The target is a DUF1579 domain-containing protein from the Bacteroidota/Chlorobiota group.

Target sequence: METQEIAHNHLDKFVGKWNTQGLVLPTNTSAGIEVKGSDTYEWLPGGYFLLHKVDVSIGDDKVQTFEVIGLDKDANHYTMQHYDNKGNSGSMTATLADDLWIFKGESLLFKGRFSEEDTVFSGVWEQLNKEKVWTPYMNIKLSRDLS

Starting minibinder sequence: QEELEEELESLENQLEYMARLIYAFREYAEEKAEEGDEDAEENLEILSIMIEKYQEVYEQYLDVREEYLESQ

Folding the sequences together gives this model.
Amino acid sequence: METQEIAHNHLDKFVGKWNTQGLVLPTNTSAGIEVKGSDTYEWLPGGYFLLHKVDVSIGDDKVQTFEVIGLDKDANHYTMQHYDNKGNSGSMTATLADDLWIFKGESLLFKGRFSEEDTVFSGVWEQLNKEKVWTPYMNIKLSRDLS
Amino acid sequence: QEELEEELESLENQLEYMARLIYAFREYAEEKAEEGDEDAEENLEILSIMIEKYQEVYEQYLDVREEYLESQ
Repeated sequence: METQEIAHNHLDKFVGKWNTQGLVLPTNTSAGIEVKGSDTYEWLPGGYFLLHKVDVSIGDDKVQTFEVIGLDKDANHYTMQHYDNKGNSGSMTATLADDLWIFKGESLLFKGRFSEEDTVFSGVWEQLNKEKVWTPYMNIKLSRDLS
Repeated sequence: QEELEEELESLENQLEYMARLIYAFREYAEEKAEEGDEDAEENLEILSIMIEKYQEVYEQYLDVREEYLESQ
């Protein structure tokens, strides 16, 4: 099985529609904030890029993000590029090892995995604090929408 | 000089990747517009941002390429 085919198979688990629940964790100075909405994944034409759409509310703040996930032809990593409804864009990398997905950017880190026969994908976002320590800041759970 | 060559190769790989992404996303956006999808306007906005990012990397590539050629 070619490396690209294996990587494609790993990404296939995301394909579909998901109901999203999450929590921005409370801090000493702020209350926790509920995250709710939906995530969808579908392949772009050609099958080289997976399109991920985020449509959630974080409290009263509406967040809509398009994220494209692709495999570099010579790499064992997935490149993630996102574009949001406020004109911002950025990139992260994704890796998979021992069933653990790690998404990593300059100051953001996500660790998560599939469970419940791949009907749940859940994990924790971390960010670098002022002391350069990775600190959890948001829990996320995606439950496959079977309707 | 060797560092410049490595930087050029990295930028060329980024540009190639981004060009493939823009092509695939443009095809997707056109397909969705023909279907009357509600996200058609948003897709065009995203495509514009992708192209802007490509142009930024391309300008960086040109700057490094000029520096490299001057170091020959």

All structures and binding outcomes described here are computed predictions rather than measurements.

The first design, N13S, looks like a wash for predicted binding. Neither asparagine nor serine at this position in the binder's first helix holds a steady contact with the target. The binder's nearby Tyr17 stops packing against target Gly70, at no evident cost, and the starting sequence remains the current lead.

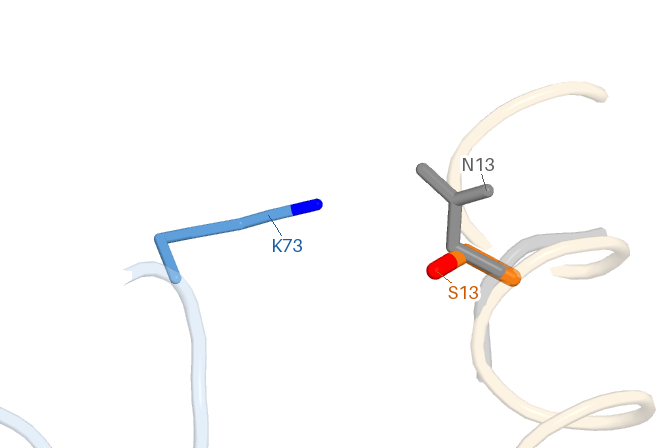
The N13S swap, with the old side chain in gray, the new one in orange and target Lys73 in blue. Throughout, dashed lines are the polar contacts of just the one model drawn; a bond that most other predictions lack is treated as absent in the text.

It is I49M that is considered next, and predicted binding holds. In the binder's second helix, Ile49 rests against target Tyr83, while the longer, more flexible methionine also reaches Gly87. The added reach brings no clear benefit in this background, and the swap is not kept.

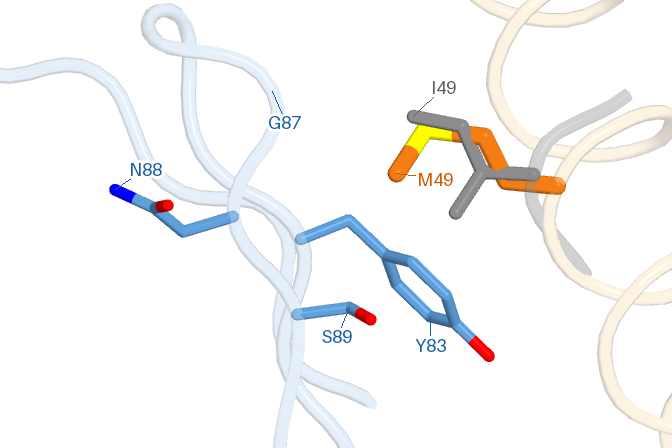
The I49M swap beside target Tyr83, Gly87, Asn88 and Ser89.

It would seem that E27Q leaves predicted affinity where it was. Glutamate and glutamine are similar in size, and either lies against target Pro45 from the first helix. The negative charge therefore appears to matter little to this contact, and the current lead stands.

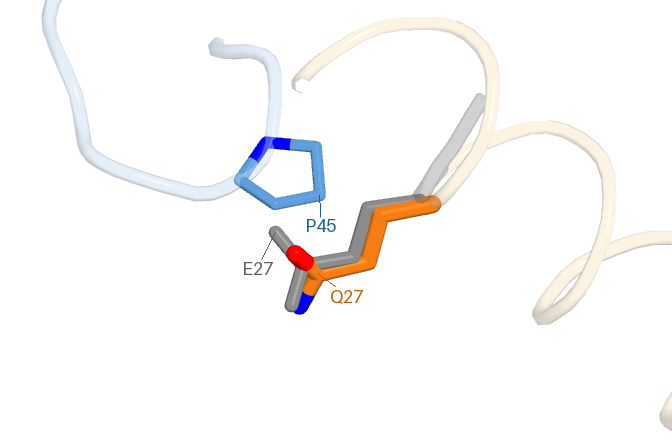
The E27Q swap next to target Pro45.

Applied together, L21A and E42L are predicted to benefit binding. In the first helix, Leu21 touches target Phe49 and Val68, whereas alanine keeps only Phe49. In the second helix, leucine preserves the contact that binder Glu42 makes with target Phe66 and adds one with Asn85. A nonpolar side chain may suit that aromatic ring better than a carboxylate does, but neither swap is tested alone, so the credit cannot be divided. Both pass into the current lead.

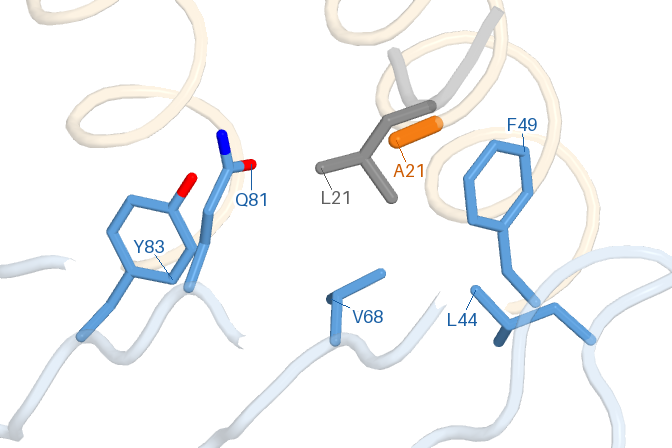
The L21A swap among target Leu44, Phe49, Val68, Gln81 and Tyr83.

When M18F is introduced, the modelled complex is about as tight as before. Met18, in the binder's first helix, only grazes target Gln81, and phenylalanine settles against it more fully. Covering this polar side chain with a ring seems to earn little, so methionine stays.

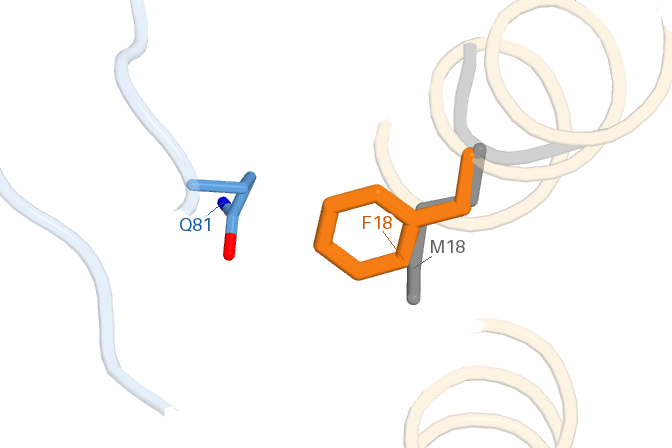
The M18F swap beside target Gln81.

The R20Y design looks much like the current lead in predicted binding. Arg20 in the first helix leans on target Phe49, as does the tyrosine that replaces it. Arginine's long chain and flat end group may already supply what an aromatic ring would offer, and the swap is set aside.

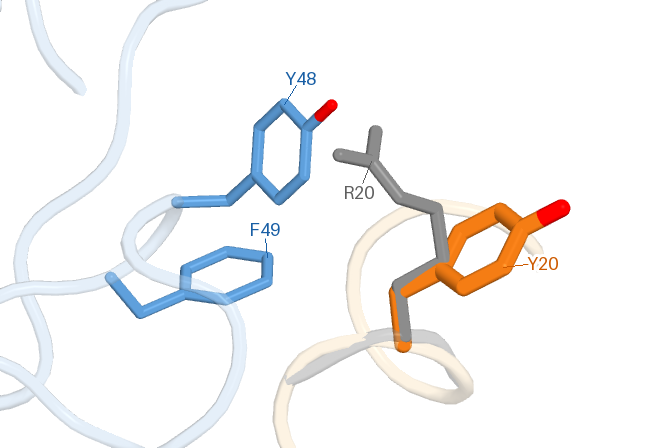
The R20Y swap with target Tyr48 and Phe49.

It is I49M that is examined again, now alongside Ala21 and Leu42, and predicted binding improves. In this background Ile49 already meets target Tyr83 and Gly87, and methionine has the same partners, so the contacts do not explain the gain. The swap joins the current lead, a reminder that a neutral change can fare differently once other positions have changed.

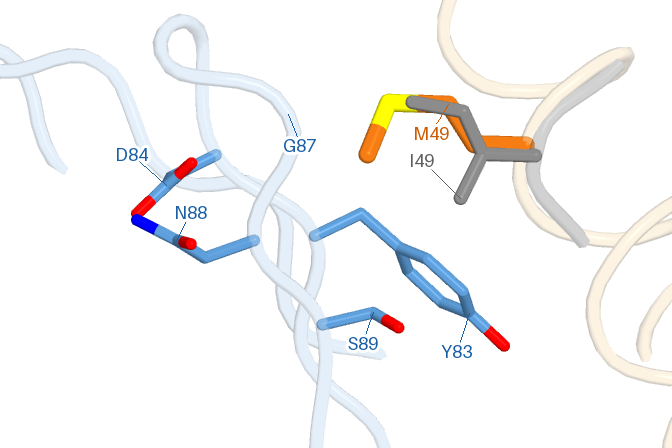
The I49M swap with target Tyr83, Asp84, Gly87, Asn88 and Ser89.

It would seem that Y17W leaves predicted affinity higher. From the first helix, Tyr17 lies against target Phe49, Gly70, Thr79 and Gln81, with hydrogen bonds to the backbone of Gly70 and Thr79. Tryptophan keeps that packing, adds Val68, and bonds to the backbone of Gly70 and Leu71. A salt bridge also forms between binder Glu16 and target Lys73. The larger indole ring probably fills this site better while still offering a hydrogen-bond donor, and Trp17 is carried forward.

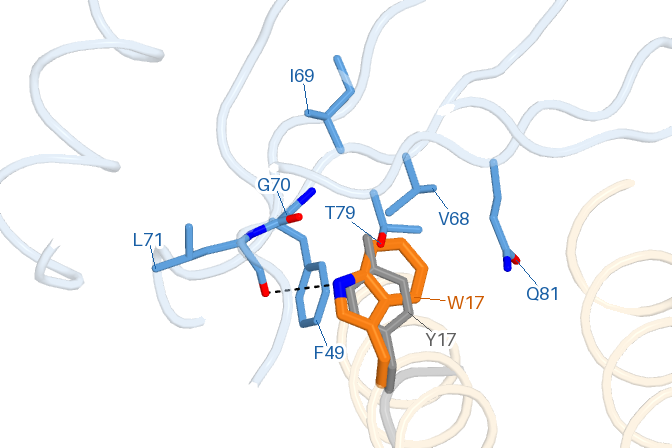
The Y17W swap among target Phe49, Val68, Gly70, Leu71, Thr79 and Gln81.

Applied to the current lead, W17V is predicted to be detrimental to binding. Of tryptophan's partners on the target, valine retains only Phe49. The backbone hydrogen bonds disappear, as does the salt bridge from binder Glu16 to target Lys73, and new packing between binder Tyr28 and target Lys53 does not compensate. A small hydrophobic group appears insufficient here, and tryptophan stays.

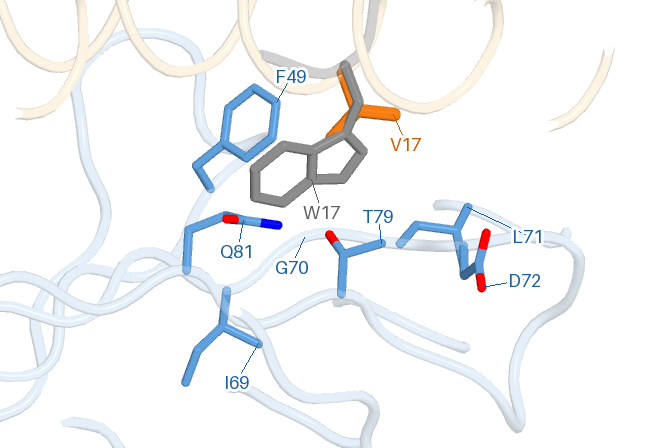
The W17V swap among target Phe49, Gly70, Leu71, Thr79 and Gln81.

When W17H is introduced, the modelled complex is weaker. Histidine still touches target Phe49, Gly70 and Thr79, but loses Val68, Gln81 and the backbone hydrogen bonds. Although aromatic and able to donate a hydrogen bond, it is probably too short to span the site as tyrosine and tryptophan do. The current lead is unchanged.

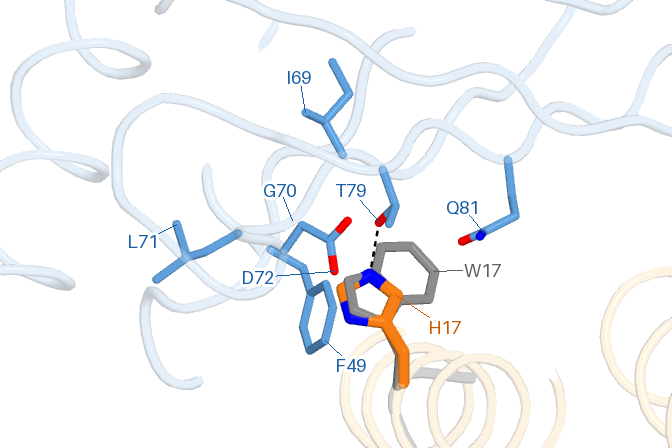
The W17H swap with target Phe49, Gly70, Leu71, Thr79 and Gln81.

The N13K design looks like a wash in the predictions. In the current lead, Asn13 of the first helix rests against target Lys73, whereas lysine finds no lasting partner, perhaps because the like charges keep apart. The contact seems dispensable, but the swap offers no advantage and is dropped.

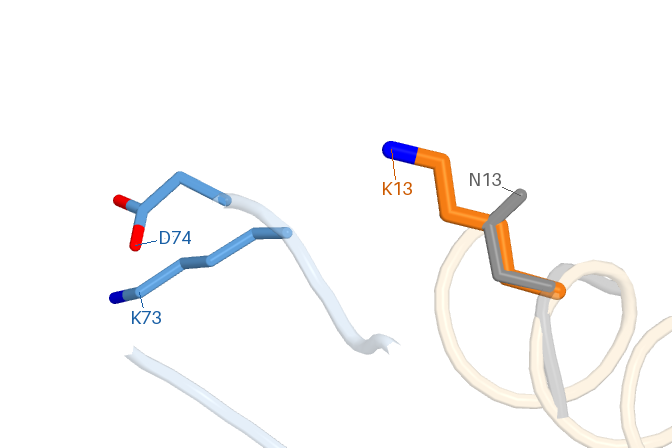
The N13K swap near target Lys73 and Asp74.

It is the pairing of Y28K and M50Y that is assessed here, and predicted binding worsens greatly. Tyr28 in the first helix forms hydrogen bonds with target Glu42 and Lys53 and nestles against Glu42, Leu44, Pro45 and Leu51. Met50 in the second helix touches target Tyr83. The altered binder cannot be placed reliably on the target, so its contacts are unknown. Losing the ring and bringing a positive charge near target Lys53 is a plausible cause, but the bulkier residue at position 50 may also contribute. Neither swap is kept.

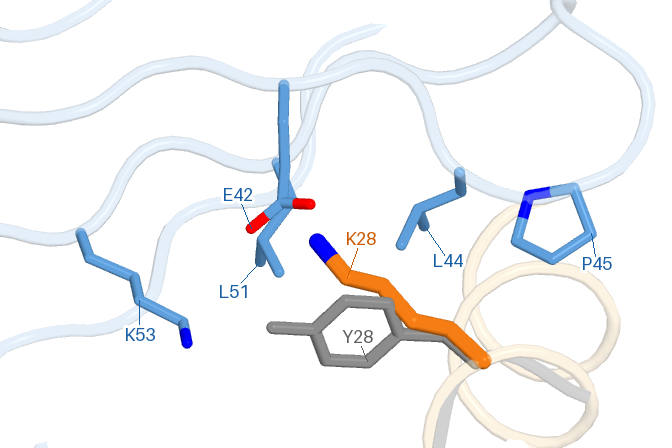
The Y28K swap, laid onto the earlier design's pose, with target Glu42, Leu44, Pro45, Leu51 and Lys53.

It would seem that M18L and R20I, both in the first helix, together leave predicted affinity lower. Leu18 meets target Gln81 more fully than methionine does, and Ile20 keeps arginine's contact with target Phe49, but binder Glu16 loses its salt bridge to target Lys73. That loss may contribute, as may the poorer fit of a beta-branched residue in a helix. The decline cannot be assigned to either swap alone, and both are discarded.

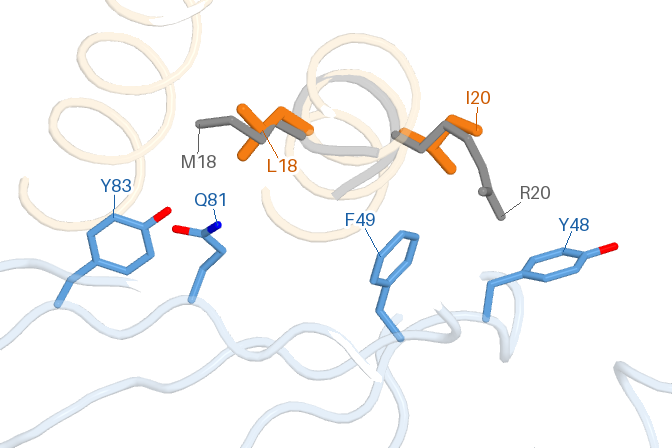
The M18L and R20I swaps with target Tyr48, Phe49, Gln81 and Tyr83.

Applied to this binder, E31D is predicted to be neutral for binding. Glu31 in the first helix merely brushes target Pro45, and the shorter aspartate does likewise with the same charge. So marginal a contact presumably has little to lose, and glutamate remains.

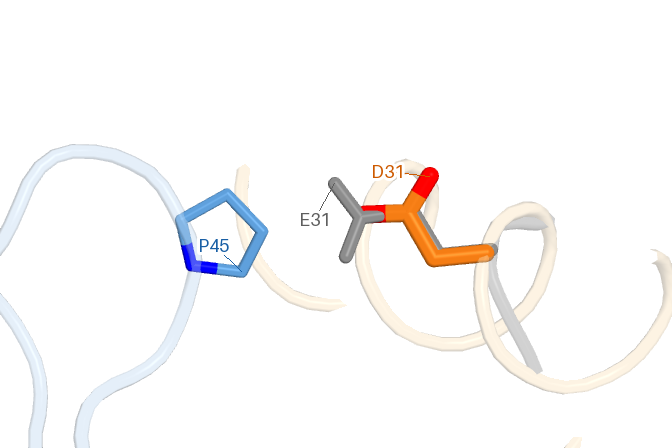
The E31D swap near target Pro45.

When Y28I is introduced, the modelled complex is far weaker. Isoleucine still touches target Leu44 and Pro45, but gives up the hydrogen bonds to Glu42 and Lys53 and the packing against Glu42 and Leu51. The disturbance spreads: binder Phe25 parts from target Phe66, binder Ile46 parts from target Tyr83, and binder Lys32 comes close to the similarly charged target Lys53. This single swap suggests that tyrosine's ring and hydroxyl help to seat both helices, and Tyr28 is retained.

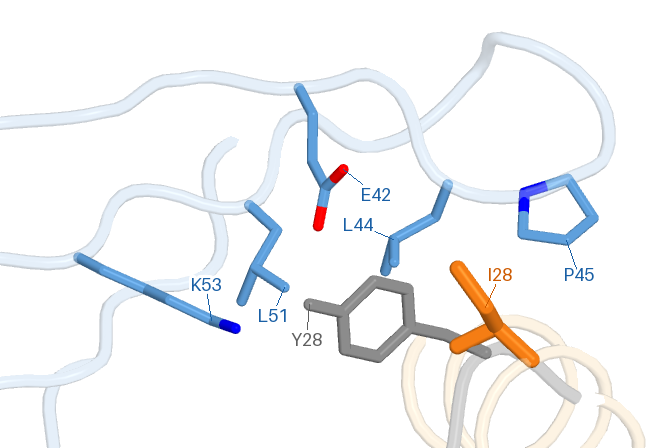
The Y28I swap among target Glu42, Leu44, Pro45, Leu51 and Lys53.

The M18Q design looks neither better nor worse in predicted binding. Glutamine, like methionine, only skims target Gln81. Taken with the neutral result for phenylalanine, this suggests that binder position 18 contributes little, and the swap is not adopted.

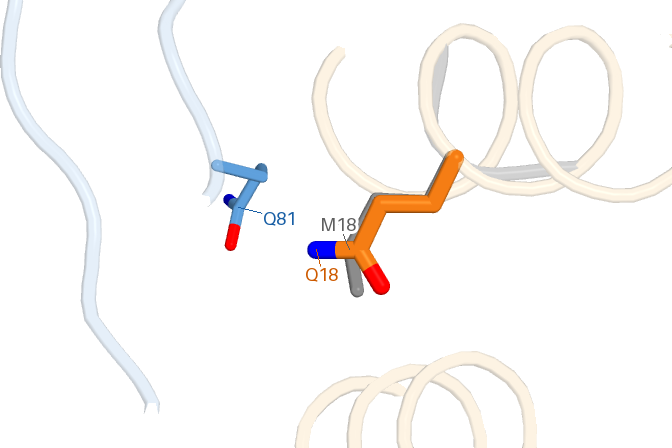
The M18Q swap beside target Gln81.

The best design overall carries Y17W, L21A, E42L and I49M. It is predicted to bind far better than the starting design, and its interface is modelled with confidence.

Final minibinder sequence: QEELEEELESLENQLEWMARAIYAFREYAEEKAEEGDEDAELNLEILSMMIEKYQEVYEQYLDVREEYLESQ

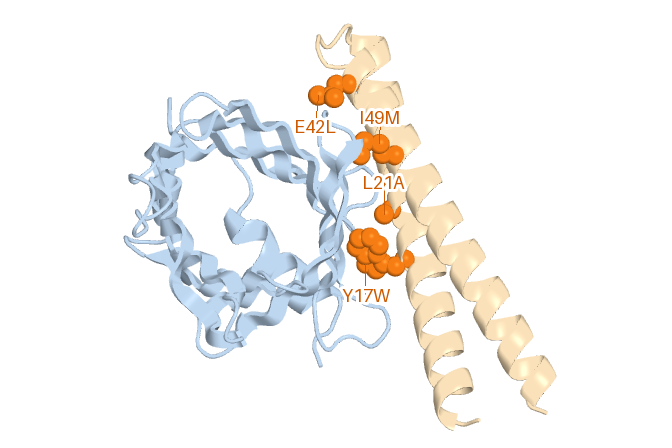
The whole final complex, with the target in pale blue, the binder in pale orange and the side chains that differ from the start as orange spheres.

The predictions favor a binder anchored by large aromatic residues that can also form hydrogen bonds, at positions 17 and 28 of the first helix. At position 17, tryptophan does best of the residues tried, covering target Phe49 and Val68 while bonding to the backbone of Gly70 and Leu71. At position 28, tyrosine combines packing against target Leu44, Pro45 and Leu51 with hydrogen bonds to Glu42 and Lys53. Between these anchors, binder Arg20, Ala21, Ala24 and Phe25 cover the target's nonpolar surface at Phe49, Leu44, Leu51 and Phe66. The salt bridge from binder Glu16 to target Lys73 may help, although it is never tested alone.

On the second helix, the predictions favor nonpolar side chains, with Leu42, Ile46, Met49 and Met50 lying over the patch formed by target Phe66 and Tyr83. Leu42 is supported only in combination with Ala21, and Met49 helps only once that pair is present. Single swaps at binder positions 13, 18, 20, 27 and 31 make little predicted difference, so they offer no evident route to improvement. The changes to avoid are smaller side chains such as valine or histidine at position 17, the combination of Leu18 with Ile20 and, above all, the loss of tyrosine at position 28.